# A nanobody against an archaeal DUF3227 protein

The target was a DUF3227 domain-containing protein from a Candidatus Bathyarchaeota archaeon, and the sequence used may represent a single domain. The site combined helical surfaces with loops, including both ends of the chain.

Target sequence: MKEEFEAIFEEAVDKGLSIIGSVSKEVILHFMSENYGVKKGSMGSDPSRIHEALMGILGDGARFAEKCILSALCELTGLEPITVKDKGFVEAIREIRRIYEEKRSRSPGI

Starting nanobody: EVQLVESGGGVVQPGGSLRLSCVASRITVRLSLMAWYRQTPGNQRDWLATINTGGSANYADSVKGRFTVSRDNAKNTVYLQMNSLRPEDTALYYCRDIRRDYWGQGTLVTVSS

Predicted starting complex, target first:
């Protein structure tokens, strides 16, 4: 995990999937790792791969899982959910990352 | 208000070790995404490590393998174990509650022979 945002996004995935259920989360994470190469410690680097994995594992249920993940990510980054209301999963994450990293660069460096 | 108090900084020789502590009040560290940063003069605060609510940790490449983040939920404390210290690790070290954007006051680590 090379970037701060990627660590935050990984936490958002964990929190979002936990809303579905703790047993379901562990099963989903297992198949993300085994079938899609999405592993803890590096899953934050490729939102497109997470989207692909959730669609493959959950089918129609992926939309709800992604909504939960985006909600958690907004909470962790201090953004309102409306910020990404009309965006797809990958596009929403890209926008949240842009806003978060801009805020981080404006913080005093002292 | 949330308070985060770092401690454990000091002067150490290259190759030495230190353990930093971050004691939290008015938040529960078990339920929070907590992180460590460091800052040198004239630079922004660099992210080092995060410990998530599940207890899993993530590290910046510059410290991976040398630094370990952990927590003691009973003491509401987050730790940063720093091994194999180098002169470039000299910095002011901060802990942060990422969601709430609260920072501690920092603890100074000096690595010097």
């Amino acid at each position: 995990m090379k970037e701060e945002f990627e660590a935050i996004f990984e936490e958002a995935v964990d929190k979002g999937l936990s809303i579905i259920g703790s047993v379901s989360k562990e099963v989903i994470l297992h198949f993300m790792s085994e079938n899609y190469g999405v592993k803890k410690g590096s899953m934050g680097s490729d939102p497109s791969r997470i989207h692909e994995a959730l669609m493959g594992i959950l089918g129609d249920g992926a939309r709800f899982a992604e909504k939960c993940i985006l909600s958690a990510l907004c909470e962790l980054t201090g953004l309102e959910p409306i910020t990404v209301k009309d965006k797809g999963f990958v596009e929403a994450i890209r926008e949240i990352r842009r806003i978060y990293e801009e805020k981080r660069s404006r913080s005093p460096g002292i | 208000e949330v308070q985060l108090v770092e401690s454990g900084g000091g002067v150490v020789q290259p190759g030495g070790s230190l353990r930093l502590s971050c004691v939290a009040s008015r938040i529960t560290v078990r339920l929070s995404l907590m992180a460590w940063y460091r800052q040198t003069p004239g630079n922004q605060r660099d992210w080092l490590a995060t410990i998530n609510t599940g207890g899993s940790a993530n590290y910046a490449d510059s410290v991976k393998g040398r630094f370990t983040v952990s927590r003691d939920n009973a003491k509401n404390t987050v730790y940063l174990q720093m091994n194999s210290l180098r002169p470039e690790d000299t910095a002011l070290y901060y802990c942060r509650d990422i969601r709430r954007d609260y920072w501690g006051q920092g603890t100074l680590v000096t690595v010097s022979s």

Each chain is numbered sequentially, without an antibody numbering scheme. Substitutions were made in the binder, and the partners named for them belong to the target. Each round began from the baseline, the best design up to that point. All structures and outcomes were computed, and none was confirmed by experiment.

## Round 1: R96->F

R96, in CDR3, formed a salt bridge with target E4 and a hydrogen bond to Y100, while lying near the like-charged R104. The prediction for R96->F was a large loss in affinity. No reliable pose emerged, so the cause was uncertain, though a wholly nonpolar ring may have suited these polar neighbors poorly.

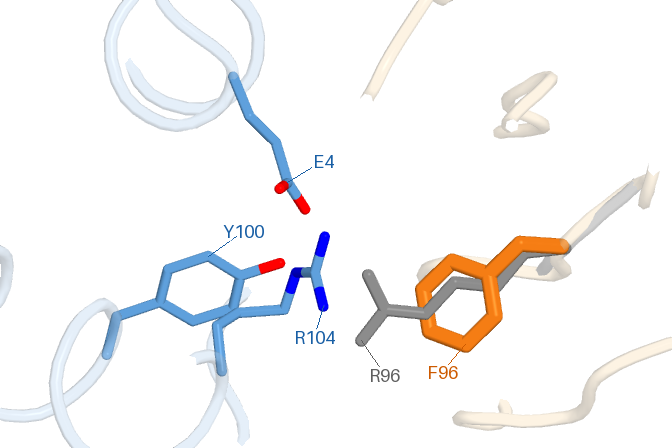
R96->F, overlaid on the earlier pose near target E4, Y100 and R104, with the old side chain gray, the new one orange and target residues blue. Dashes in these pictures mark polar contacts in a single prediction; the text follows the consensus of the predictions, so the two can differ.

## Round 2: T53->N/R99->K

T53, in CDR2, hydrogen-bonded to target E11, and R99, in CDR3, formed a salt bridge with E75 and lay against L76. When the pair was modeled, the complex was greatly stabilized, and this became the baseline.

N53 made no lasting contact, and K99 kept only E75. Elsewhere, binder N58 reached target K2 and binder I98 reached Y100. Since both substituted positions lost contacts, the gain may have come from the surrounding interface settling differently.

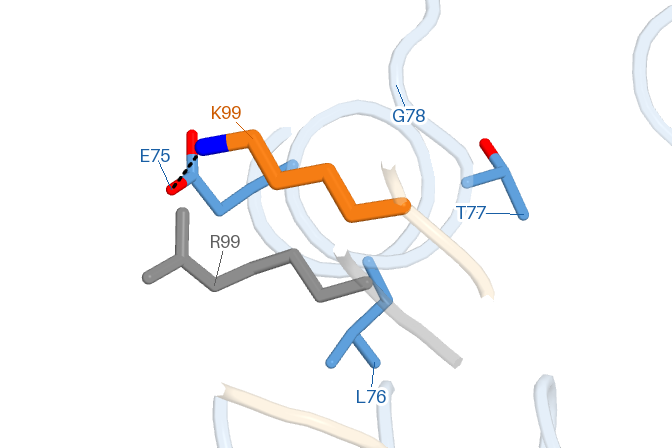
R99->K beside target E75, L76, T77 and G78.

## Round 3: L33->Q/K99->H

L33, in CDR1, rested against target I8 and L76, while K99 paired with E75. The variant was likely a far poorer binder than the baseline, and it could not be placed with confidence. Putting an amide against a hydrophobic patch or removing a positive charge could each have been responsible.

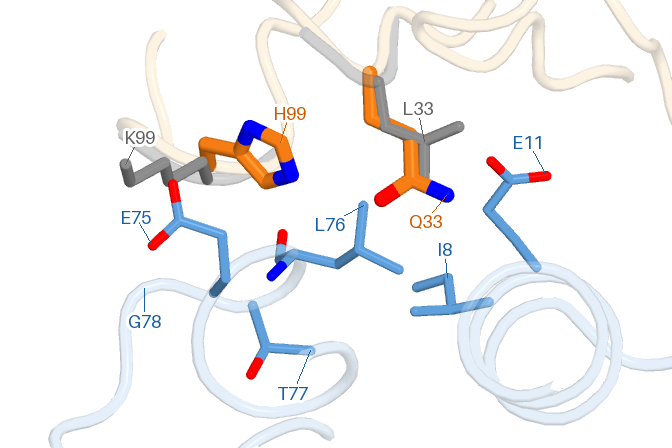
L33->Q/K99->H, overlaid on the earlier pose near target I8, E11, E75 and L76.

## Round 4: N52->R/N58->L

In CDR2, N52 hydrogen-bonded to target E11, and N58 hydrogen-bonded to K2 and touched A7. Predicted affinity fell sharply.

R52 formed salt bridges with E10 and E11 but approached the positive K40. L58 lay against A7, E10 and G41, without the bond to K2. Binder D61 also moved near the like-charged target E3. Repulsion and lost packing elsewhere may have outweighed the new ion pairs.

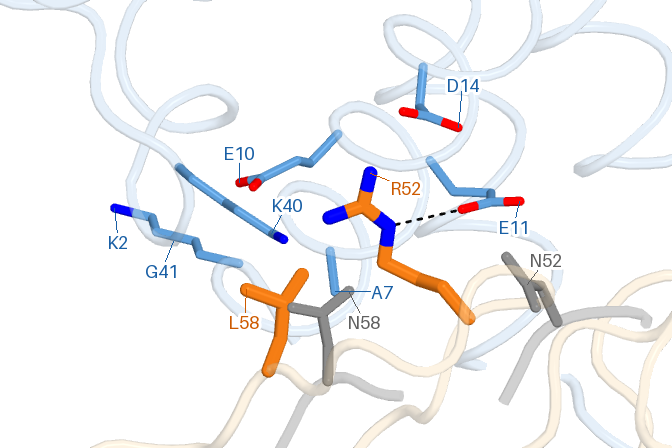
N52->R/N58->L among target K2, A7, E10, E11, K40 and G41.

## Round 5: N58->W

N58, with its contacts to target K2 and A7, was next replaced alone. The modeled complex was destabilized. W58 spread over M1, A7, E10 and E11 and hydrogen-bonded to E10, but the K2 bond disappeared, as did binder D61's contact with M1. The broader coverage apparently did not repay those losses in this setting.

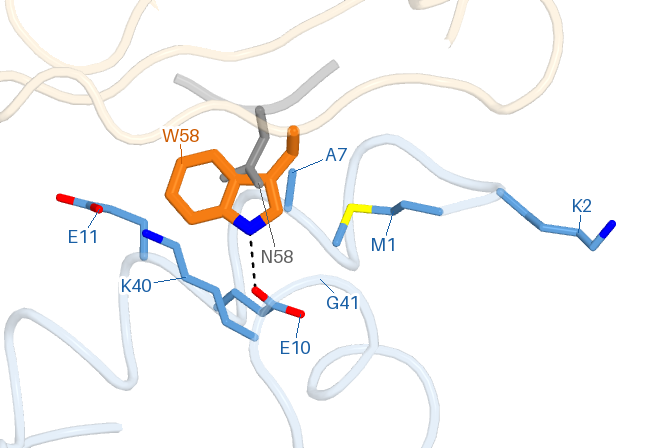
N58->W near target M1, K2, A7, E10 and E11.

## Round 6: Y59->W/D101->A

Y59, in CDR2, only grazed target K2, whereas D101, in CDR3, hydrogen-bonded to S107. This variant was expected to bind more weakly than the baseline. W59 remained peripheral, and A101 merely brushed K103. Giving up the S107 bond for so little surface was a plausible cost, although the two changes were not separated.

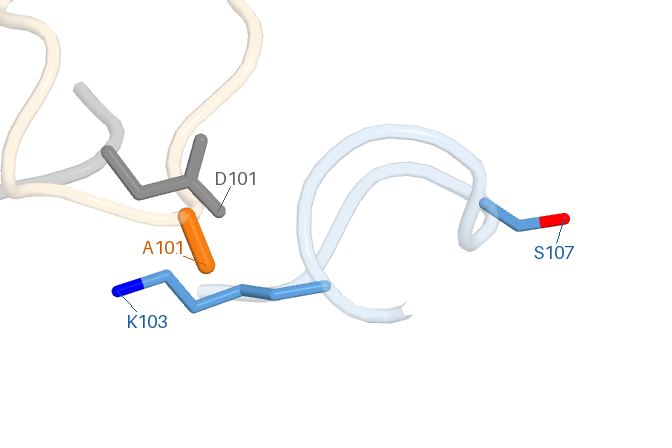
D101->A beside target K103 and S107.

## Round 7: Y59->F/R96->K

Y59 sat at the margin by target K2, and R96 engaged E4 and Y100. The computed result was a large loss in affinity. F59 had no steady partner, while K96 preserved both polar interactions and no longer approached R104. These contacts did not explain the decline.

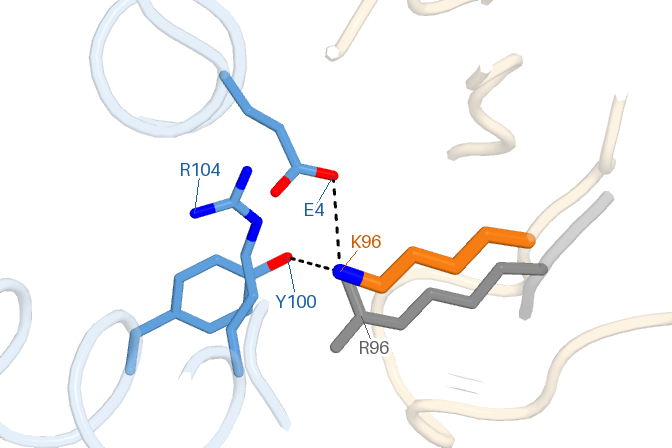
R96->K among target E4, Y100 and R104.

## Round 8: I98->R/D101->S

I98, in CDR3, nestled against target I8 and Y100, and D101 bonded to S107. In the model, the complex was severely destabilized, with no dependable pose. A long, charged arginine probably fitted the hydrophobic site badly, but the serine may have contributed.

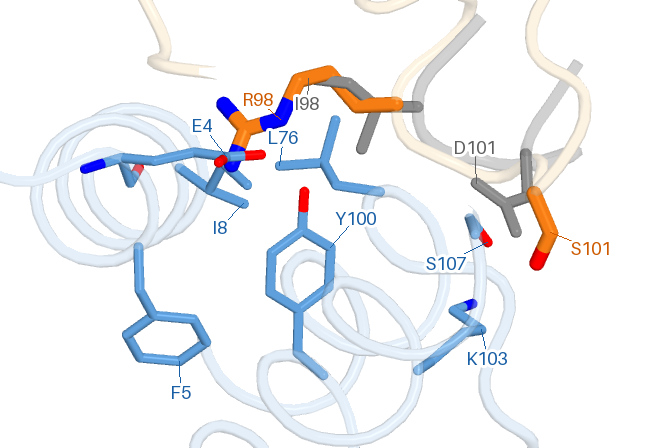
I98->R/D101->S, overlaid on the earlier pose near target I8, L76, Y100, K103 and S107.

## Round 9: S56->R/N58->W

S56, in CDR2, had no consistent partner, while N58 contacted target K2 and A7. The pair likely made a better binder and became the baseline.

R56 formed a salt bridge with E10, W58 covered M1, A7 and E11, and the backbone of binder Y59 bonded to that of M1. Because N58->W alone had been unfavorable, the arginine appeared to make the difference, perhaps by satisfying E10 and letting the tryptophan settle.

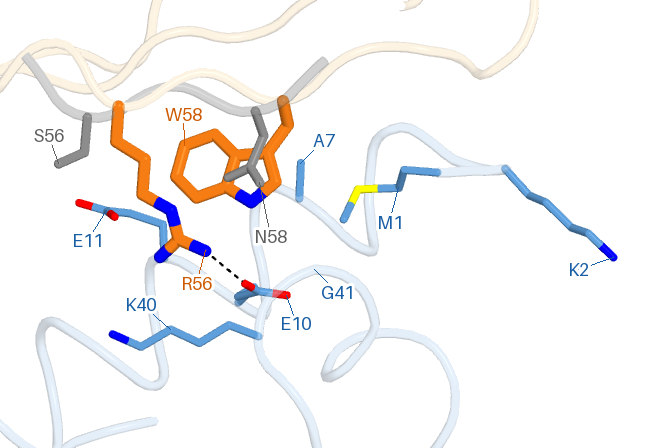
S56->R/N58->W near target M1, A7, E10 and E11.

## Round 10: D101->W

In the new baseline, D101 lay against target K103. The prediction for D101->W was a gain in affinity, and the substitution was carried forward.

W101 packed against Y100, K103 and R104 and made a backbone hydrogen bond to S107. Binder W103 also gained backbone bonds with target P108 and I110. The indole probably suited the aromatic ring and long basic side chains around it, helping to secure the target's C-terminal tail.

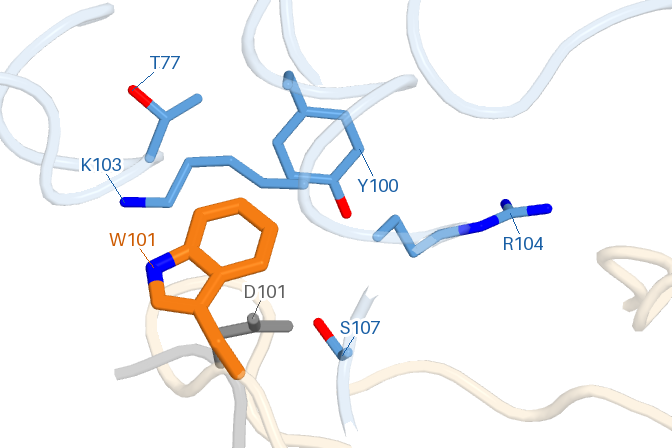
D101->W beside target Y100, K103, R104 and S107.

## Round 11: K99->P/W101->D

K99 now hydrogen-bonded to the backbone of target E75, and W101 covered Y100, K103 and R104. The modeled complex became much less stable. P99 touched L76 but could donate no hydrogen bond, D101 had no steady contact, and binder L33 left target I8. Reversing the previous gain likely explained part of the loss.

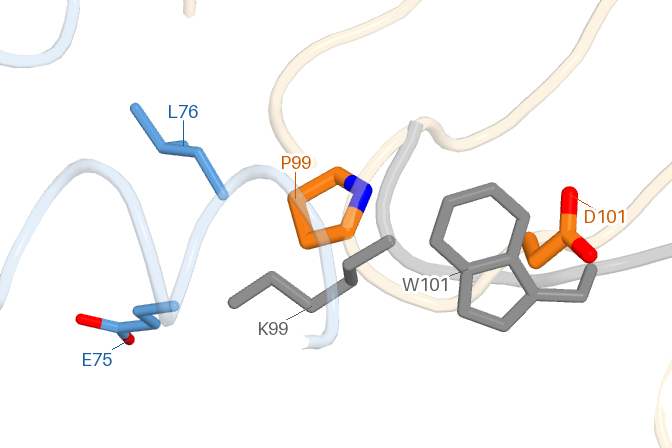
K99->P/W101->D near target E75 and L76, with the old binder overlaid on the new pose.

## Round 12: R56->Q/W101->I

R56 supplied the salt bridge to target E10, and W101 the packing around Y100. The variant was likely a poorer binder than the baseline. Q56 scarcely reached E10, I101 touched only K103, and binder W103 lost its backbone bonds to the tail. Both the missing charge and the smaller surface may have mattered.

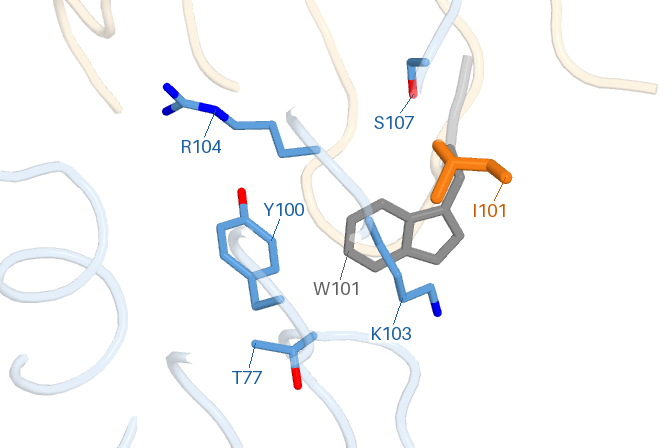
W101->I beside target Y100, K103, R104 and S107.

## Round 13: N52->D/Y59->H

N52 hydrogen-bonded to target E11, and Y59 made its backbone bond with M1. Predicted affinity dropped steeply, and no trustworthy pose was found. Repulsion between the new aspartate and E11 was a reasonable suspect, though it was not tested alone.

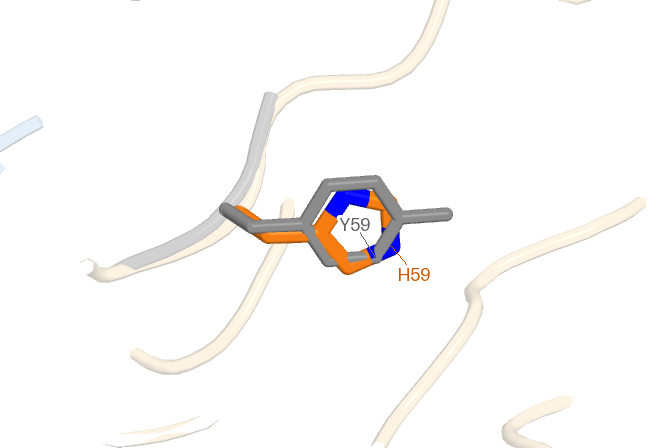
Y59->H, overlaid on the earlier pose, with no target residue near enough to be drawn.

## Round 14: L33->M

L33 packed against target I8, E11 and L76. When L33->M was modeled, the complex was essentially unaffected, and leucine stayed. M33 lost L76 but held I8 and E11, suggesting that a flexible hydrophobic chain could do much the same job.

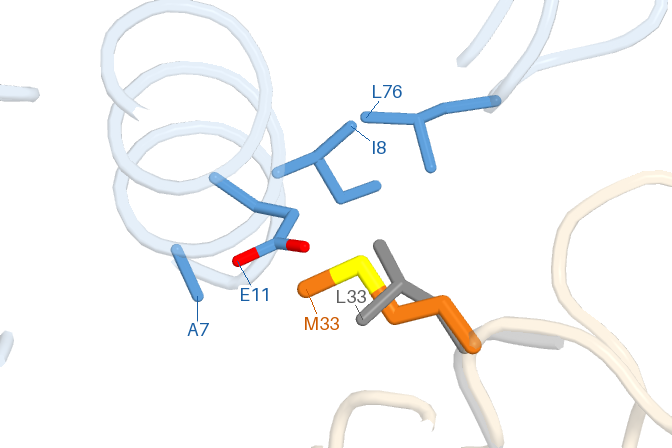
L33->M near target A7, I8, E11 and L76.

## Round 15: I98->F

I98 sat among target I8, L76 and Y100. The phenylalanine variant was expected to bind far more weakly. F98 kept I8 and Y100 but traded L76 for the charged E4, and binder R96 lost contact with R104. The ring was probably too bulky for this space.

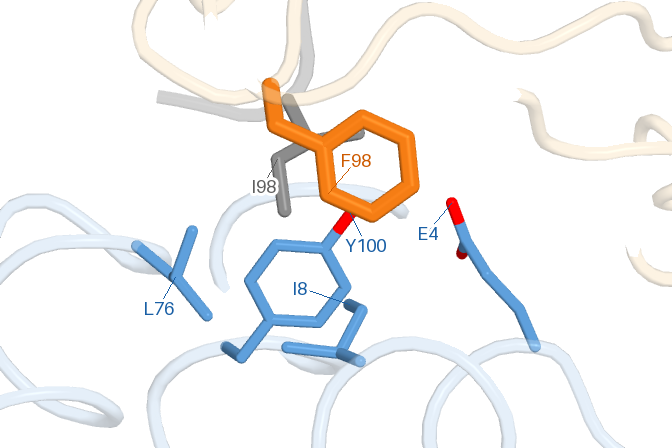
I98->F among target E4, I8, L76 and Y100.

## Round 16: I98->P

The same isoleucine, against target I8, L76 and Y100, was then replaced with proline. The prediction showed no real difference in affinity, and the baseline stood. P98 retained I8 and Y100, while binder K99 gained a backbone bond with L76. A compact nonpolar residue seemed sufficient.

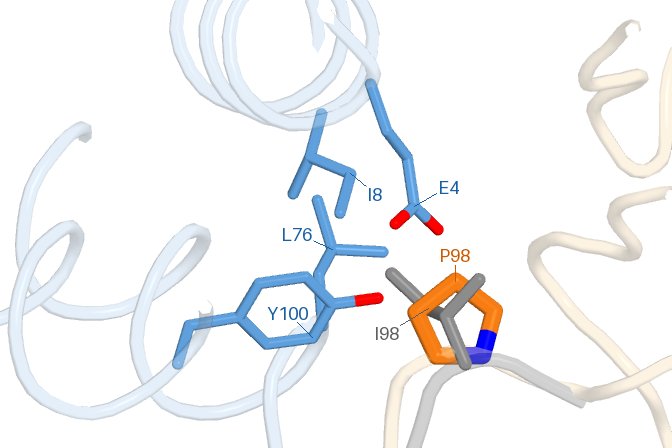
I98->P among target E4, I8, L76 and Y100.

## Round 17: L33->R/Y102->D

L33 contacted target I8, E11 and L76, while Y102, in CDR3, skimmed S107 and P108. The modeled complex was strongly destabilized. R33 gained a salt bridge with E11 but abandoned I8, and D102 made no lasting contact. The ion pair may have been a poor exchange for hydrophobic packing, though the aspartate's share was unknown.

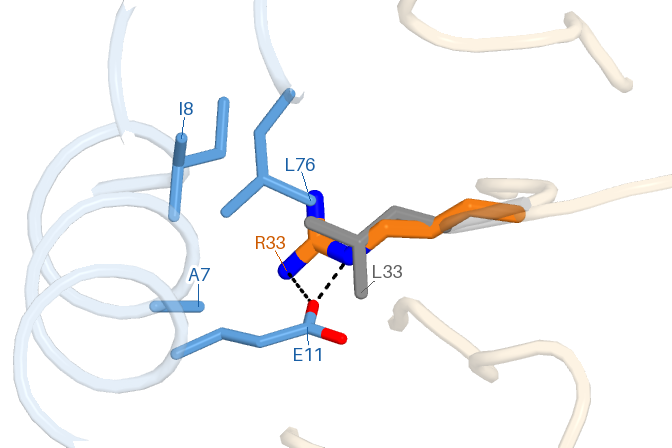
L33->R near target A7, I8, E11 and L76.

## Round 18: L33->I/Y59->K

L33 bridged target I8, E11 and L76, and Y59 bonded to the M1 backbone. This was likely a much poorer binder than the baseline. K59 kept the backbone bond, but I33 touched only E11. Branching nearer the backbone may have put I8 and L76 out of reach, although an effect of the lysine could not be excluded.

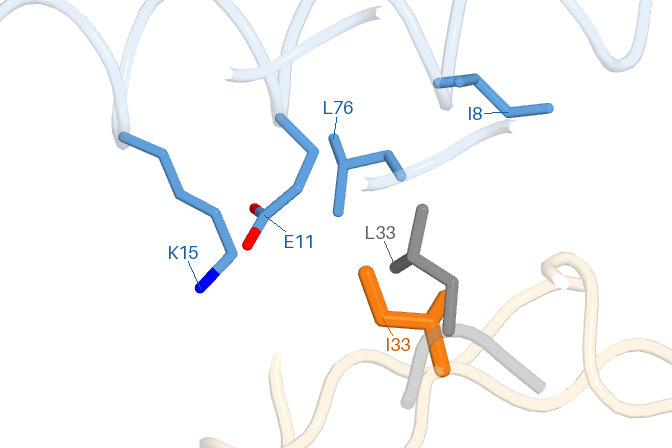
L33->I near target I8, E11, K15 and L76.

## Round 19: Y59->H/R96->Y

Y59 held the backbone of target M1, and R96 engaged E4, Y100 and R104. Predicted affinity was about the same, so the baseline was retained.

H59 only brushed M1. Y96 packed against Y100 and R104, and binder Y37 gained a hydrogen bond to R104. The E4 salt bridge was therefore apparently replaceable here. The contrast with phenylalanine in round 1 might reflect tyrosine's hydroxyl or the other changes in the binder.

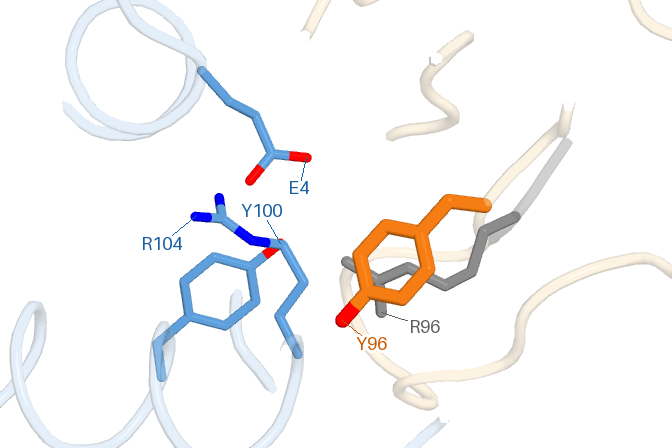
R96->Y among target E4, Y100 and R104.

## The final design

The best design came from round 10 and carried T53->N/S56->R/N58->W/R99->K/D101->W. It was predicted to bind far better than the starting nanobody, with a confidently modeled interface.

Final sequence: EVQLVESGGGVVQPGGSLRLSCVASRITVRLSLMAWYRQTPGNQRDWLATINNGGRAWYADSVKGRFTVSRDNAKNTVYLQMNSLRPEDTALYYCRDIKRWYWGQGTLVTVSS

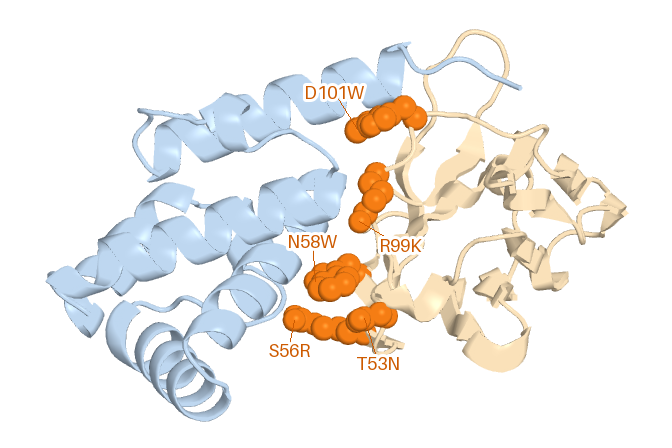
The final complex, with the target pale blue, the binder pale orange and side chains that differ from the start as orange spheres.

## What the target wants from a binder

The predictions favored nonpolar side chains of the right shape against target I8, L76 and Y100: leucine or methionine at binder position 33, and isoleucine or proline at 98. Along the target's N-terminal helix, they favored neutral N52 against E11 and positive R56 against E10, with W58 helpful only alongside R56. Toward the C-terminus, they favored tryptophan at 101, covering target Y100, K103 and R104.

Position 96 accepted arginine or, in one combination, tyrosine, and lysine at 99 served beside target E75. Binder framework residues Y37, R45, W47, D61 and W103 also carried the modeled interface but were never varied.

The predictions argued against phenylalanine at 96 or 98. Less directly, since these changes came in pairs, they disfavored charged residues at 33, 52 or 98 and smaller residues at 101. Added salt bridges did not rescue variants that gave up packing on the hydrophobic patch.